# Substitutions in a minibinder against a DUF615 protein

The target is a DUF615 domain-containing protein from Betaproteobacteria.

Target sequence: MIRQVTPQEAKPSKSQRKRAMNHLQDLGEALVTLRDNEFARVKLPERLRDAVVACRLIKAHEAKRRQLQYVGRVMRELDETEFRSVLLQLQKFRPVTVSKANEATPSTSSQTSMFPQAGEKTL

Starting binder sequence: SEAERRFRRRMPEQERLLEEVAAEGLTPDAMYLVVWHVYGDRVTAGQWRRMERQREAFVRRYARAAQ

This is the structural model for those sequences.
Amino acid sequence: MIRQVTPQEAKPSKSQRKRAMNHLQDLGEALVTLRDNEFARVKLPERLRDAVVACRLIKAHEAKRRQLQYVGRVMRELDETEFRSVLLQLQKFRPVTVSKANEATPSTSSQTSMFPQAGEKTL
Amino acid sequence: SEAERRFRRRMPEQERLLEEVAAEGLTPDAMYLVVWHVYGDRVTAGQWRRMERQREAFVRRYARAAQ
């Protein structure tokens, strides 16, 4: 009984899944913040394009944040071919990076900013 | 190495995907994200930790195979 090995360690941890979702939200934000001439050059699956366009039009801070979370969810639902195509196109205009601290850095709740902030590099 | 050969025997579909995306010209970090997106829940936590520790070497090996 106590030796029943449930493969809890066989699946990614809760922290690993959260990091993956954070990467999806970062990718979604990169799509939302593309310049208009850059955005015109990417071909997105229809549902992702619609979500990104809607997000780019929102001015109210809270509504834009909620729409960006939805963009991330649509990104997670993309199939393999769609996801590869989005990354291949996005990497031409924005760095696609995997953030991993070399040390145990507390997960700073970096505000998910839709606005440029002093001290952050411009895109 | 023996550990690398054991890894390959357990993840053949992931290796094929990495070869395909390397041939398409994805950057190393983008290739890692594709594997996580497609296979994240089907890879053991130990395999993911190994991949995270050795990401540069892992991706470089498969990027070379795409040449």
């Amino acid at each position: 009984m106590i030796r029943q090995v449930t493969p809890q360690e066989a699946k990614p941890s809760k922290s690993q899944r959260k990091r993956a979702m954070n990467h999806l939200q970062d990718l979604g934000e990169a799509l939302v913040t593309l310049r208009d001439n850059e955005f015109a050059r990417v071909k997105l699956p229809e549902r992702l394009r619609d979500a990104v366009v809607a997000c780019r039009l929102i001015k109210a801070h809270e509504a834009k944040r909620r729409q960006l979370q939805y963009v991330g969810r649509v990104m997670r639902e993309l199939d393999e071919t769609e996801f590869r195509s989005v990354l291949l196109q996005l990497q031409k205009f924005r760095p696609v990076t995997v953030s991993k601290a070399n040390e145990a850095t507390p997960s700073t709740s970096s505000q998910t900013s839709m606005f440029p902030q002093a001290g952050e590099k411009t895109l | 190495s023996e550990a690398e050969r054991r890894f390959r025997r357990r993840m053949p579909e992931q290796e094929r995907l990495l070869e395909e995306v390397a041939a398409e010209g994805l950057t190393p970090d983008a290739m890692y994200l594709v594997v996580w997106h497609v296979y994240g829940d089907r890879v053991t936590a130990g395999q993911w930790r190994r991949m995270e520790r050795q990401r540069e070497a892992f991706v470089r090996r498969y990027a070379r195979a795409a040449q």

All structures and binding outcomes here are computed predictions, and none has been checked by experiment.

## Trial 1

The set p.Val21Ser, p.Thr44Ser, p.Glu56Arg and p.Arg64Ala is predicted to outperform the starting design. It becomes the parent sequence, the best design so far and the basis for further substitutions.

Binder loop residue Thr44 only grazes target Glu9 and Ala10, whereas Ser44 packs against both and hydrogen-bonds to the Glu9 backbone. This may outweigh the looser contact of binder Ser21 with target Arg84, though no substitution is tested alone. Binder positions 56 and 64 make no lasting contact.

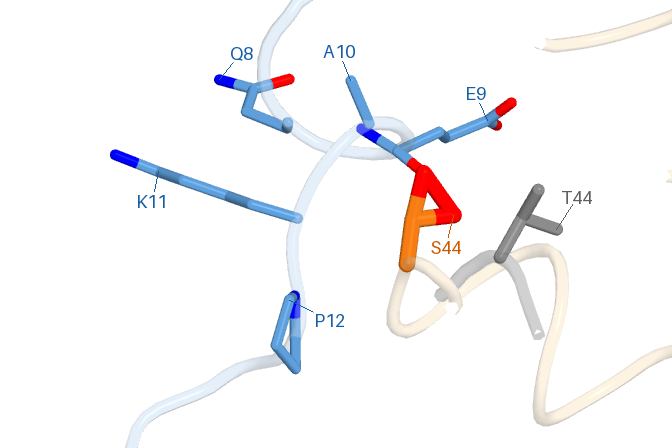
The p.Thr44Ser site, with the old binder overlaid on the new pose, shows the old side chain in gray, the new in orange and target residues including Glu9 and Ala10 in blue. Each close-up shows one of several predicted models, with close polar atoms joined by dashes; the text goes by what most predictions agree on, which may be fewer bonds.

## Trial 2

Predicted binding by the p.Val38Thr, p.Asp41Phe variant surpasses that of the parent sequence, and both substitutions are kept.

In the binder loop, Asp41 forms a salt bridge with target Arg76. Phe41 instead lies against target Arg17, Ala20, Met21, Leu24 and Arg76. These nonpolar side chains and arginine stems plausibly suit a ring better than a carboxylate. Binder Thr38 meanwhile loses the valine's packing on target Glu80.

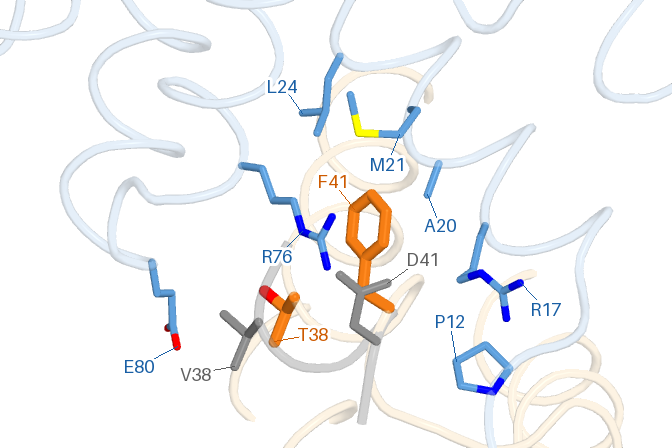
Substitutions p.Asp41Phe and p.Val38Thr appear with target Met21, Leu24, Arg76 and Glu80.

## Trial 3

In the p.Glu24Ala, p.Leu33Tyr variant, predicted recognition of the target is poorer than in the parent sequence, which stays.

Binder Ala24, in helix 1, cannot keep the salt bridge to target Arg84. In helix 2, binder Tyr33 trades target Val98 for Phe83 and Val96 and hydrogen-bonds to the target Thr97 backbone, while the pose shifts. The lost charge, the bulkier ring or both could be responsible.

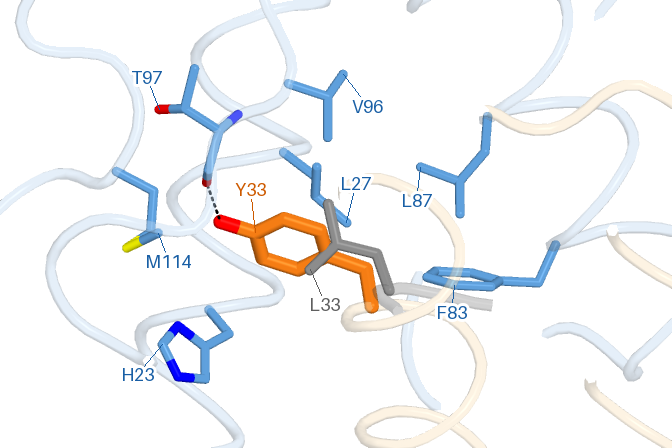
Substitution p.Leu33Tyr is shown with target His23, Leu27, Phe83 and Thr97.

## Trial 4

The pair p.Asp29Glu and p.Ala45Leu is predicted to underperform the parent sequence and is dropped.

Binder Glu29 retains the hydrogen bond to the backbone of target Val98 but stops packing against that residue. Binder Leu45 settles against target Gln16, while binder Trp36 loses its contact there. The pose moves, suggesting that one or both longer side chains disturb the fit of their neighbors.

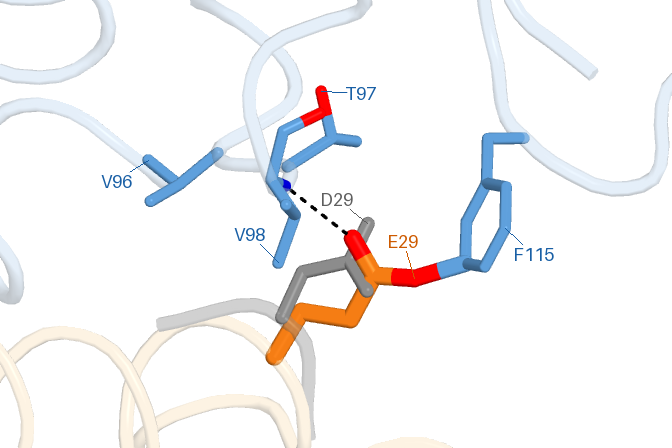
Target Val96, Thr97 and Val98 are drawn beside p.Asp29Glu.

## Trial 5

Modelled binding by the p.Val35Gln, p.Ala45Pro variant exceeds that of the parent sequence, so both carry forward.

Binder position 35 stays clear of the target, and Pro45, like the alanine, only brushes target Lys11, Ser13 and Gln16. The gains lie elsewhere: binder Tyr32 packs and hydrogen-bonds with target Glu103, and binder His37 reaches target Leu24. Proline may steady the start of helix 3, but the direct contacts do not explain the result.

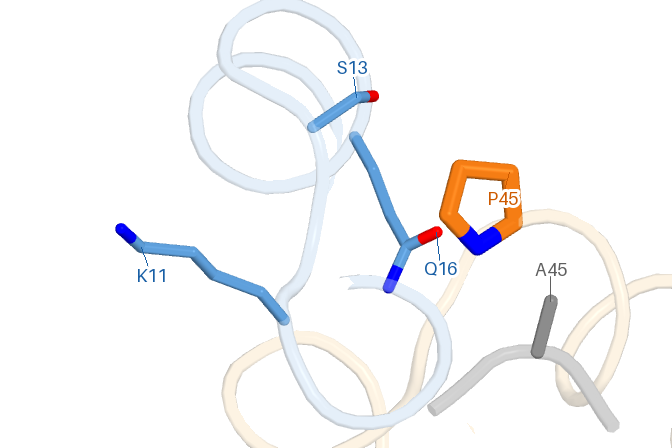
Substitution p.Ala45Pro appears with target Lys11, Ser13 and Gln16.

## Trial 6

In the p.Ser1Glu, p.Ala30Pro, p.His37Phe, p.Arg60Lys variant, computed recognition is far poorer than in the parent sequence, and the set is discarded.

No reliable binding arrangement emerges. In the parent, binder His37 hydrogen-bonds to the backbone of target Met75, Arg76 and Leu78, which a phenylalanine ring cannot do. Pro30 could also distort helix 2. Both are likelier causes than the changes at binder positions 1 and 60, which lack steady contacts in the parent.

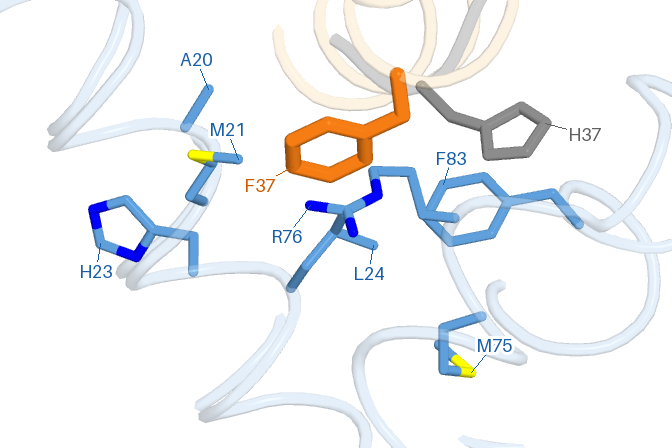
Substitution p.His37Phe is shown with target Leu24, Met75, Arg76 and Phe83.

## Trial 7

The set p.Glu24Leu, p.Trp36Met, p.Phe41Pro and p.Pro45Ser is predicted to underperform the parent sequence and is not kept.

Binder Leu24 still packs against target Arg84 but forms no salt bridge. Binder Met36 loses the tryptophan's contacts with target Gln16 and His23, including the hydrogen bond, and binder Pro41 merely skims the patch that phenylalanine covers. Ser45 remains peripheral. Any of these losses may contribute.

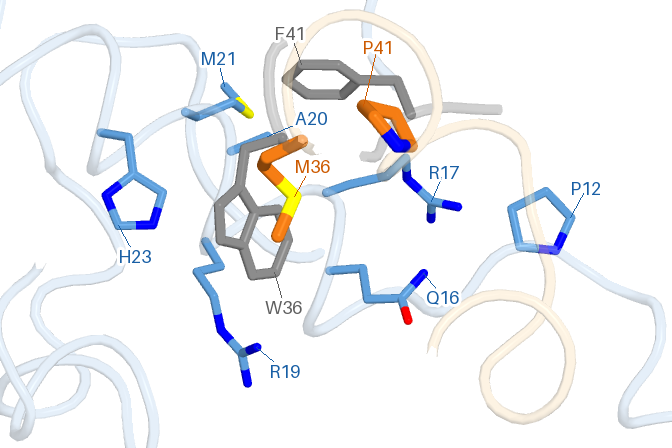
Substitutions p.Trp36Met and p.Phe41Pro appear with target Gln16, Arg17, Ala20 and His23.

## Trial 8

Predicted binding by the p.Thr27Ser, p.Trp36Ala variant falls far behind that of the parent sequence, which stands.

Binder Trp36 spans target Gln16, Arg19, Ala20 and His23, along one face of a helix. Ala36 holds none of them, and the binder shifts. Binder Ser27 gains a backbone hydrogen bond to target Gln91, so the missing indole ring is the more plausible cause.

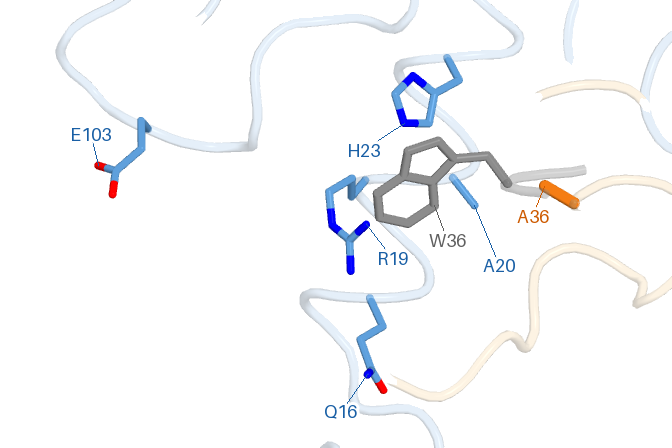
Target Gln16, Arg19, Ala20 and His23 are drawn around p.Trp36Ala.

## Trial 9

In the p.Glu24Arg, p.Leu26Pro, p.Asp29Glu, p.Val43Arg variant, modelled recognition is much poorer than in the parent sequence, and none is retained.

The variant cannot be placed with confidence, so only the parent's contacts offer clues. Binder Arg24 would set a positive charge beside target Arg84. Binder Pro26 would constrain a loop and remove the leucine that rests on target Arg84, Leu87 and Leu88. The other two substitutions also alter contacting residues.

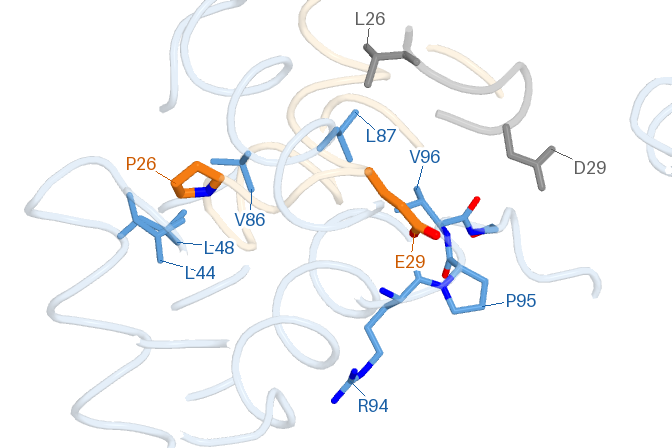
Substitutions p.Leu26Pro and p.Asp29Glu are overlaid on the parent's pose with target Leu87, Val96 and Thr97.

## Trial 10

The set p.Glu20Tyr, p.Glu24Asp, p.Arg55Gln and p.Val59Ser is predicted to roughly match the parent sequence, which remains in place.

Binder Tyr20 gives up a salt bridge to target Arg84, but binder Asp24 preserves its own, and binder Ala30 gains packing on target Val96. Binder positions 55 and 59 stay off the interface. An acid at position 24, even a shorter one, may be enough for this arginine.

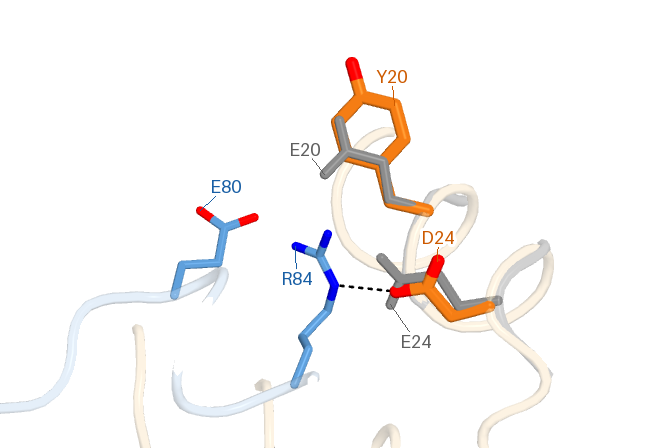
Substitutions p.Glu24Asp and p.Glu20Tyr appear with target Glu80 and Arg84.

## Trial 11

Computed binding by the p.Leu33Gly, p.Gln47Ala variant trails that of the parent sequence by a wide margin, so both are dropped.

Binder Leu33 sits among target His23, Leu27, Leu87 and Val98, whereas glycine makes only glancing contacts. The pose changes, and binder Asp29 lets go of target Val98. Since binder Gln47 hardly reaches target Ala10, the likelier cause is glycine emptying a packing site and perhaps loosening helix 2.

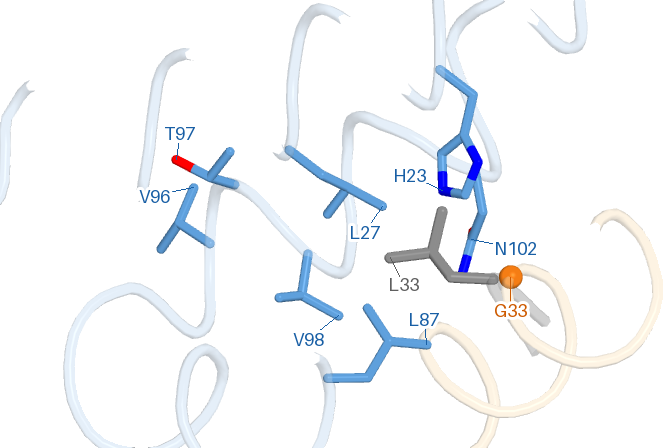
Substitution p.Leu33Gly is shown with target His23, Leu27, Leu87 and Val98.

## Trial 12

In the p.Pro12Arg, p.Leu17Ser, p.Thr27Ser, p.Gln47Glu variant, predicted recognition improves over the parent sequence, and all four carry forward.

Binder Ser17 replaces leucine packing with a hydrogen bond to target Glu80, which also gains one from binder Thr38. Binder Ser27 makes a backbone hydrogen bond to target Gln91. These gains may offset losses such as the link between binder Tyr32 and target Glu103. Binder Glu47 is marginal, and Arg12 has no steady contact, though removing proline could help helix 1.

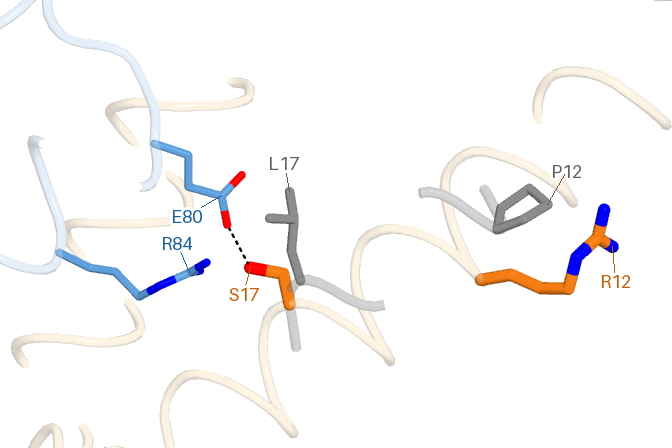
Substitutions p.Leu17Ser and p.Pro12Arg appear with target Glu80 and Arg84.

## Trial 13

The pair p.Arg10Leu and p.Tyr62Leu is predicted to outperform the parent sequence and is adopted.

Neither position, in helices 1 and 3 respectively, engages the target steadily before or after. Elsewhere, binder Ala30 and Val34 gain packing on target Val96 and Arg84, while binder Thr38 loses its hydrogen bond to target Glu80. The contacts offer no clear explanation.

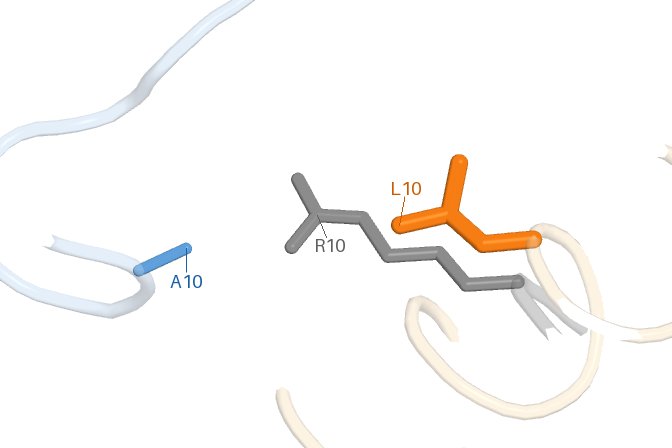
Substitution p.Arg10Leu is shown with target Ala10.

## Trial 14

Modelled binding by the p.Gly25Met, p.Leu26Phe, p.Tyr32Phe, p.Val34Pro variant lags far behind that of the parent sequence, which is retained.

No dependable complex is found. Binder Val34 normally rests on target Glu80, Phe83 and Arg84, and proline there could break helix 2. Binder Phe32 lacks the hydroxyl for bonding to target Glu103, and the larger residues at 25 and 26 may crowd the loop that meets target Leu87, Leu88 and Gln91.

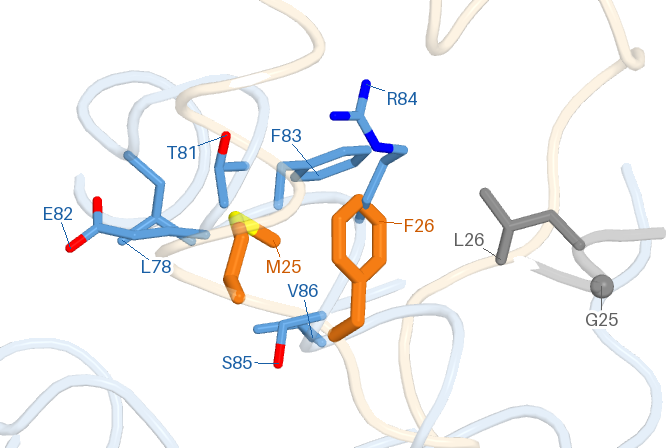
Substitutions p.Leu26Phe and p.Gly25Met are laid onto the parent's pose with target Phe83, Arg84 and Ser85.

## Trial 15

In the p.Phe41Trp, p.Arg42Met variant, computed recognition is poorer than in the parent sequence, so neither is kept.

Binder Trp41 covers most of the phenylalanine's patch but misses target Leu24, as does binder His37. Binder Trp36 also loses its hydrogen bond to target His23. Binder position 42 touches only lightly either way, so the larger ring may simply fit less well.

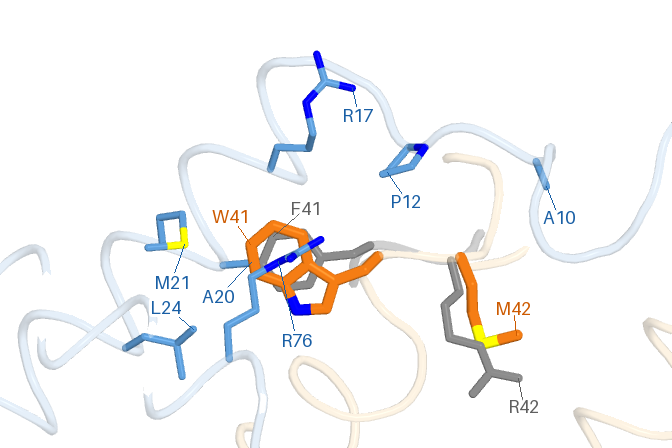
Substitutions p.Phe41Trp and p.Arg42Met appear with target Ala10, Met21, Leu24 and Arg76.

## Trial 16

The pair p.Val34Arg and p.Pro45Arg is predicted to underperform the parent sequence severely and is discarded.

The binder finds no convincing placement. Arginine at binder position 34 would push a long, charged chain into the valine's site beside target Phe83 and Arg84. Losing proline at the start of helix 3 may add to the cost.

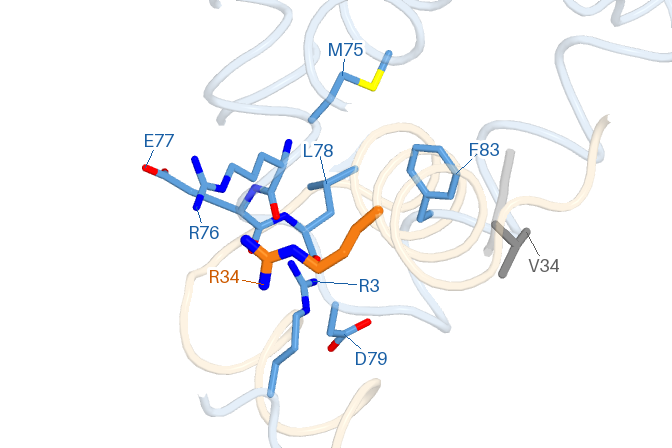
Substitution p.Val34Arg is overlaid on the parent's pose with target Leu78, Asp79 and Phe83.

## Trial 17

Predicted binding by the p.Glu13Ser, p.Gly25Tyr, p.Asp29Ile, p.Thr38Tyr variant falls far short of that of the parent sequence, which stays.

The modelled placement is unreliable. Tyrosines may be too large to replace binder Gly25, whose backbone bonds to target Gln91, and binder Thr38, which lies against target Glu80. Binder Ile29 also changes the chemistry facing target Thr97 and Val98. These effects cannot be separated.

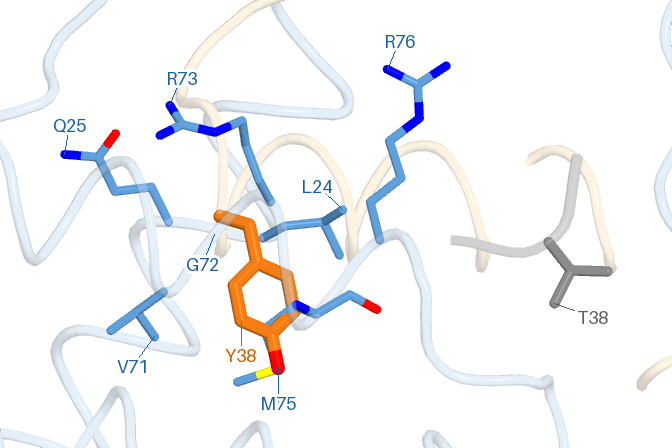
Substitution p.Thr38Tyr is laid onto the parent's pose with target Leu24, Met75 and Arg76.

## Trial 18

In the p.Thr38Val, p.Phe41Asp variant, modelled recognition is poorer than in the parent sequence, and both are dropped.

This reverses trial 2. Binder Asp41 regains the salt bridge to target Arg76 but forfeits the ring's broad packing, and binder His37 loses target Leu24 and its bond to the target Met75 backbone. Binder position 38 packs against target Glu80 either way, which points toward position 41 without isolating it.

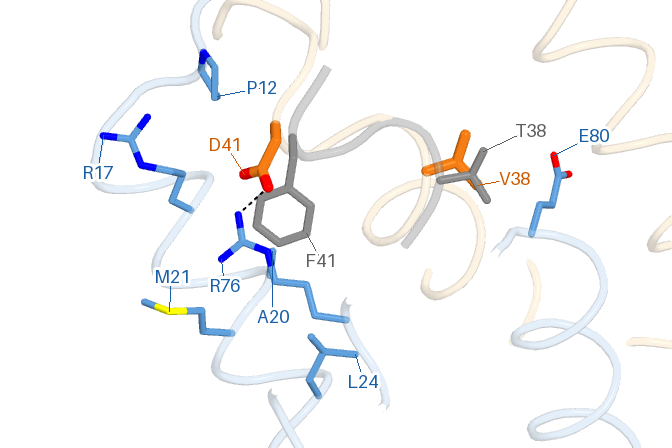
Substitutions p.Phe41Asp and p.Thr38Val appear with target Met21, Leu24, Arg76 and Glu80.

## What this target wants from a binder

The best design comes from trial 13 and carries the substitutions of trials 1, 2, 5, 12 and 13. Its interface is confidently modelled and predicted to be far better than the starting one.

Final binder sequence: SEAERRFRRLMREQERSLEESAAEGLSPDAMYLVQWHTYGFRVSPGEWRRMERQRRAFVRRLAAAAQ

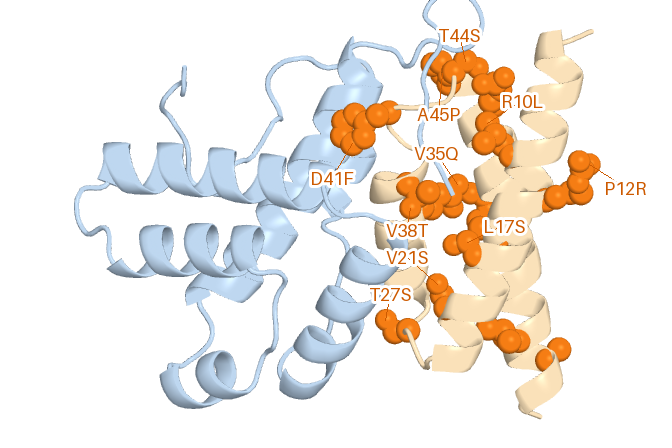
The final complex shows the target in pale blue, the binder in pale orange and side chains that differ from the start as orange spheres.

The predictions favor an interface built on binder helix 2 and the following loop, although every preference is inferred from grouped substitutions. Leucine at binder position 33 suits target His23, Leu87 and Val98, and tryptophan at 36 covers the target helix from Gln16 to His23. Histidine at 37 bonds to the backbone of target Met75 and Leu78. Phenylalanine at 41 fits the patch around target Ala20, Met21 and Leu24, where variants with aspartate, proline or tryptophan fare worse.

Around this core, the predictions favor an acid at binder position 24 for target Arg84, leucine at 26 for target Leu87 and Leu88, and tyrosine at 32 for target Glu103. They also favor compact binder residues: Ser17, Val34 and Thr38 by target Glu80, Gly25 and Ser27 by target Gln91, and Asp29 by target Val98.

They disfavor sets that strip the side chains from binder positions 33 or 36, remove the acid at 24, add bulk at 25, 29, 34 or 38, or put proline at 26, 30 or 34. Proline is accommodated at 45, where a helix begins.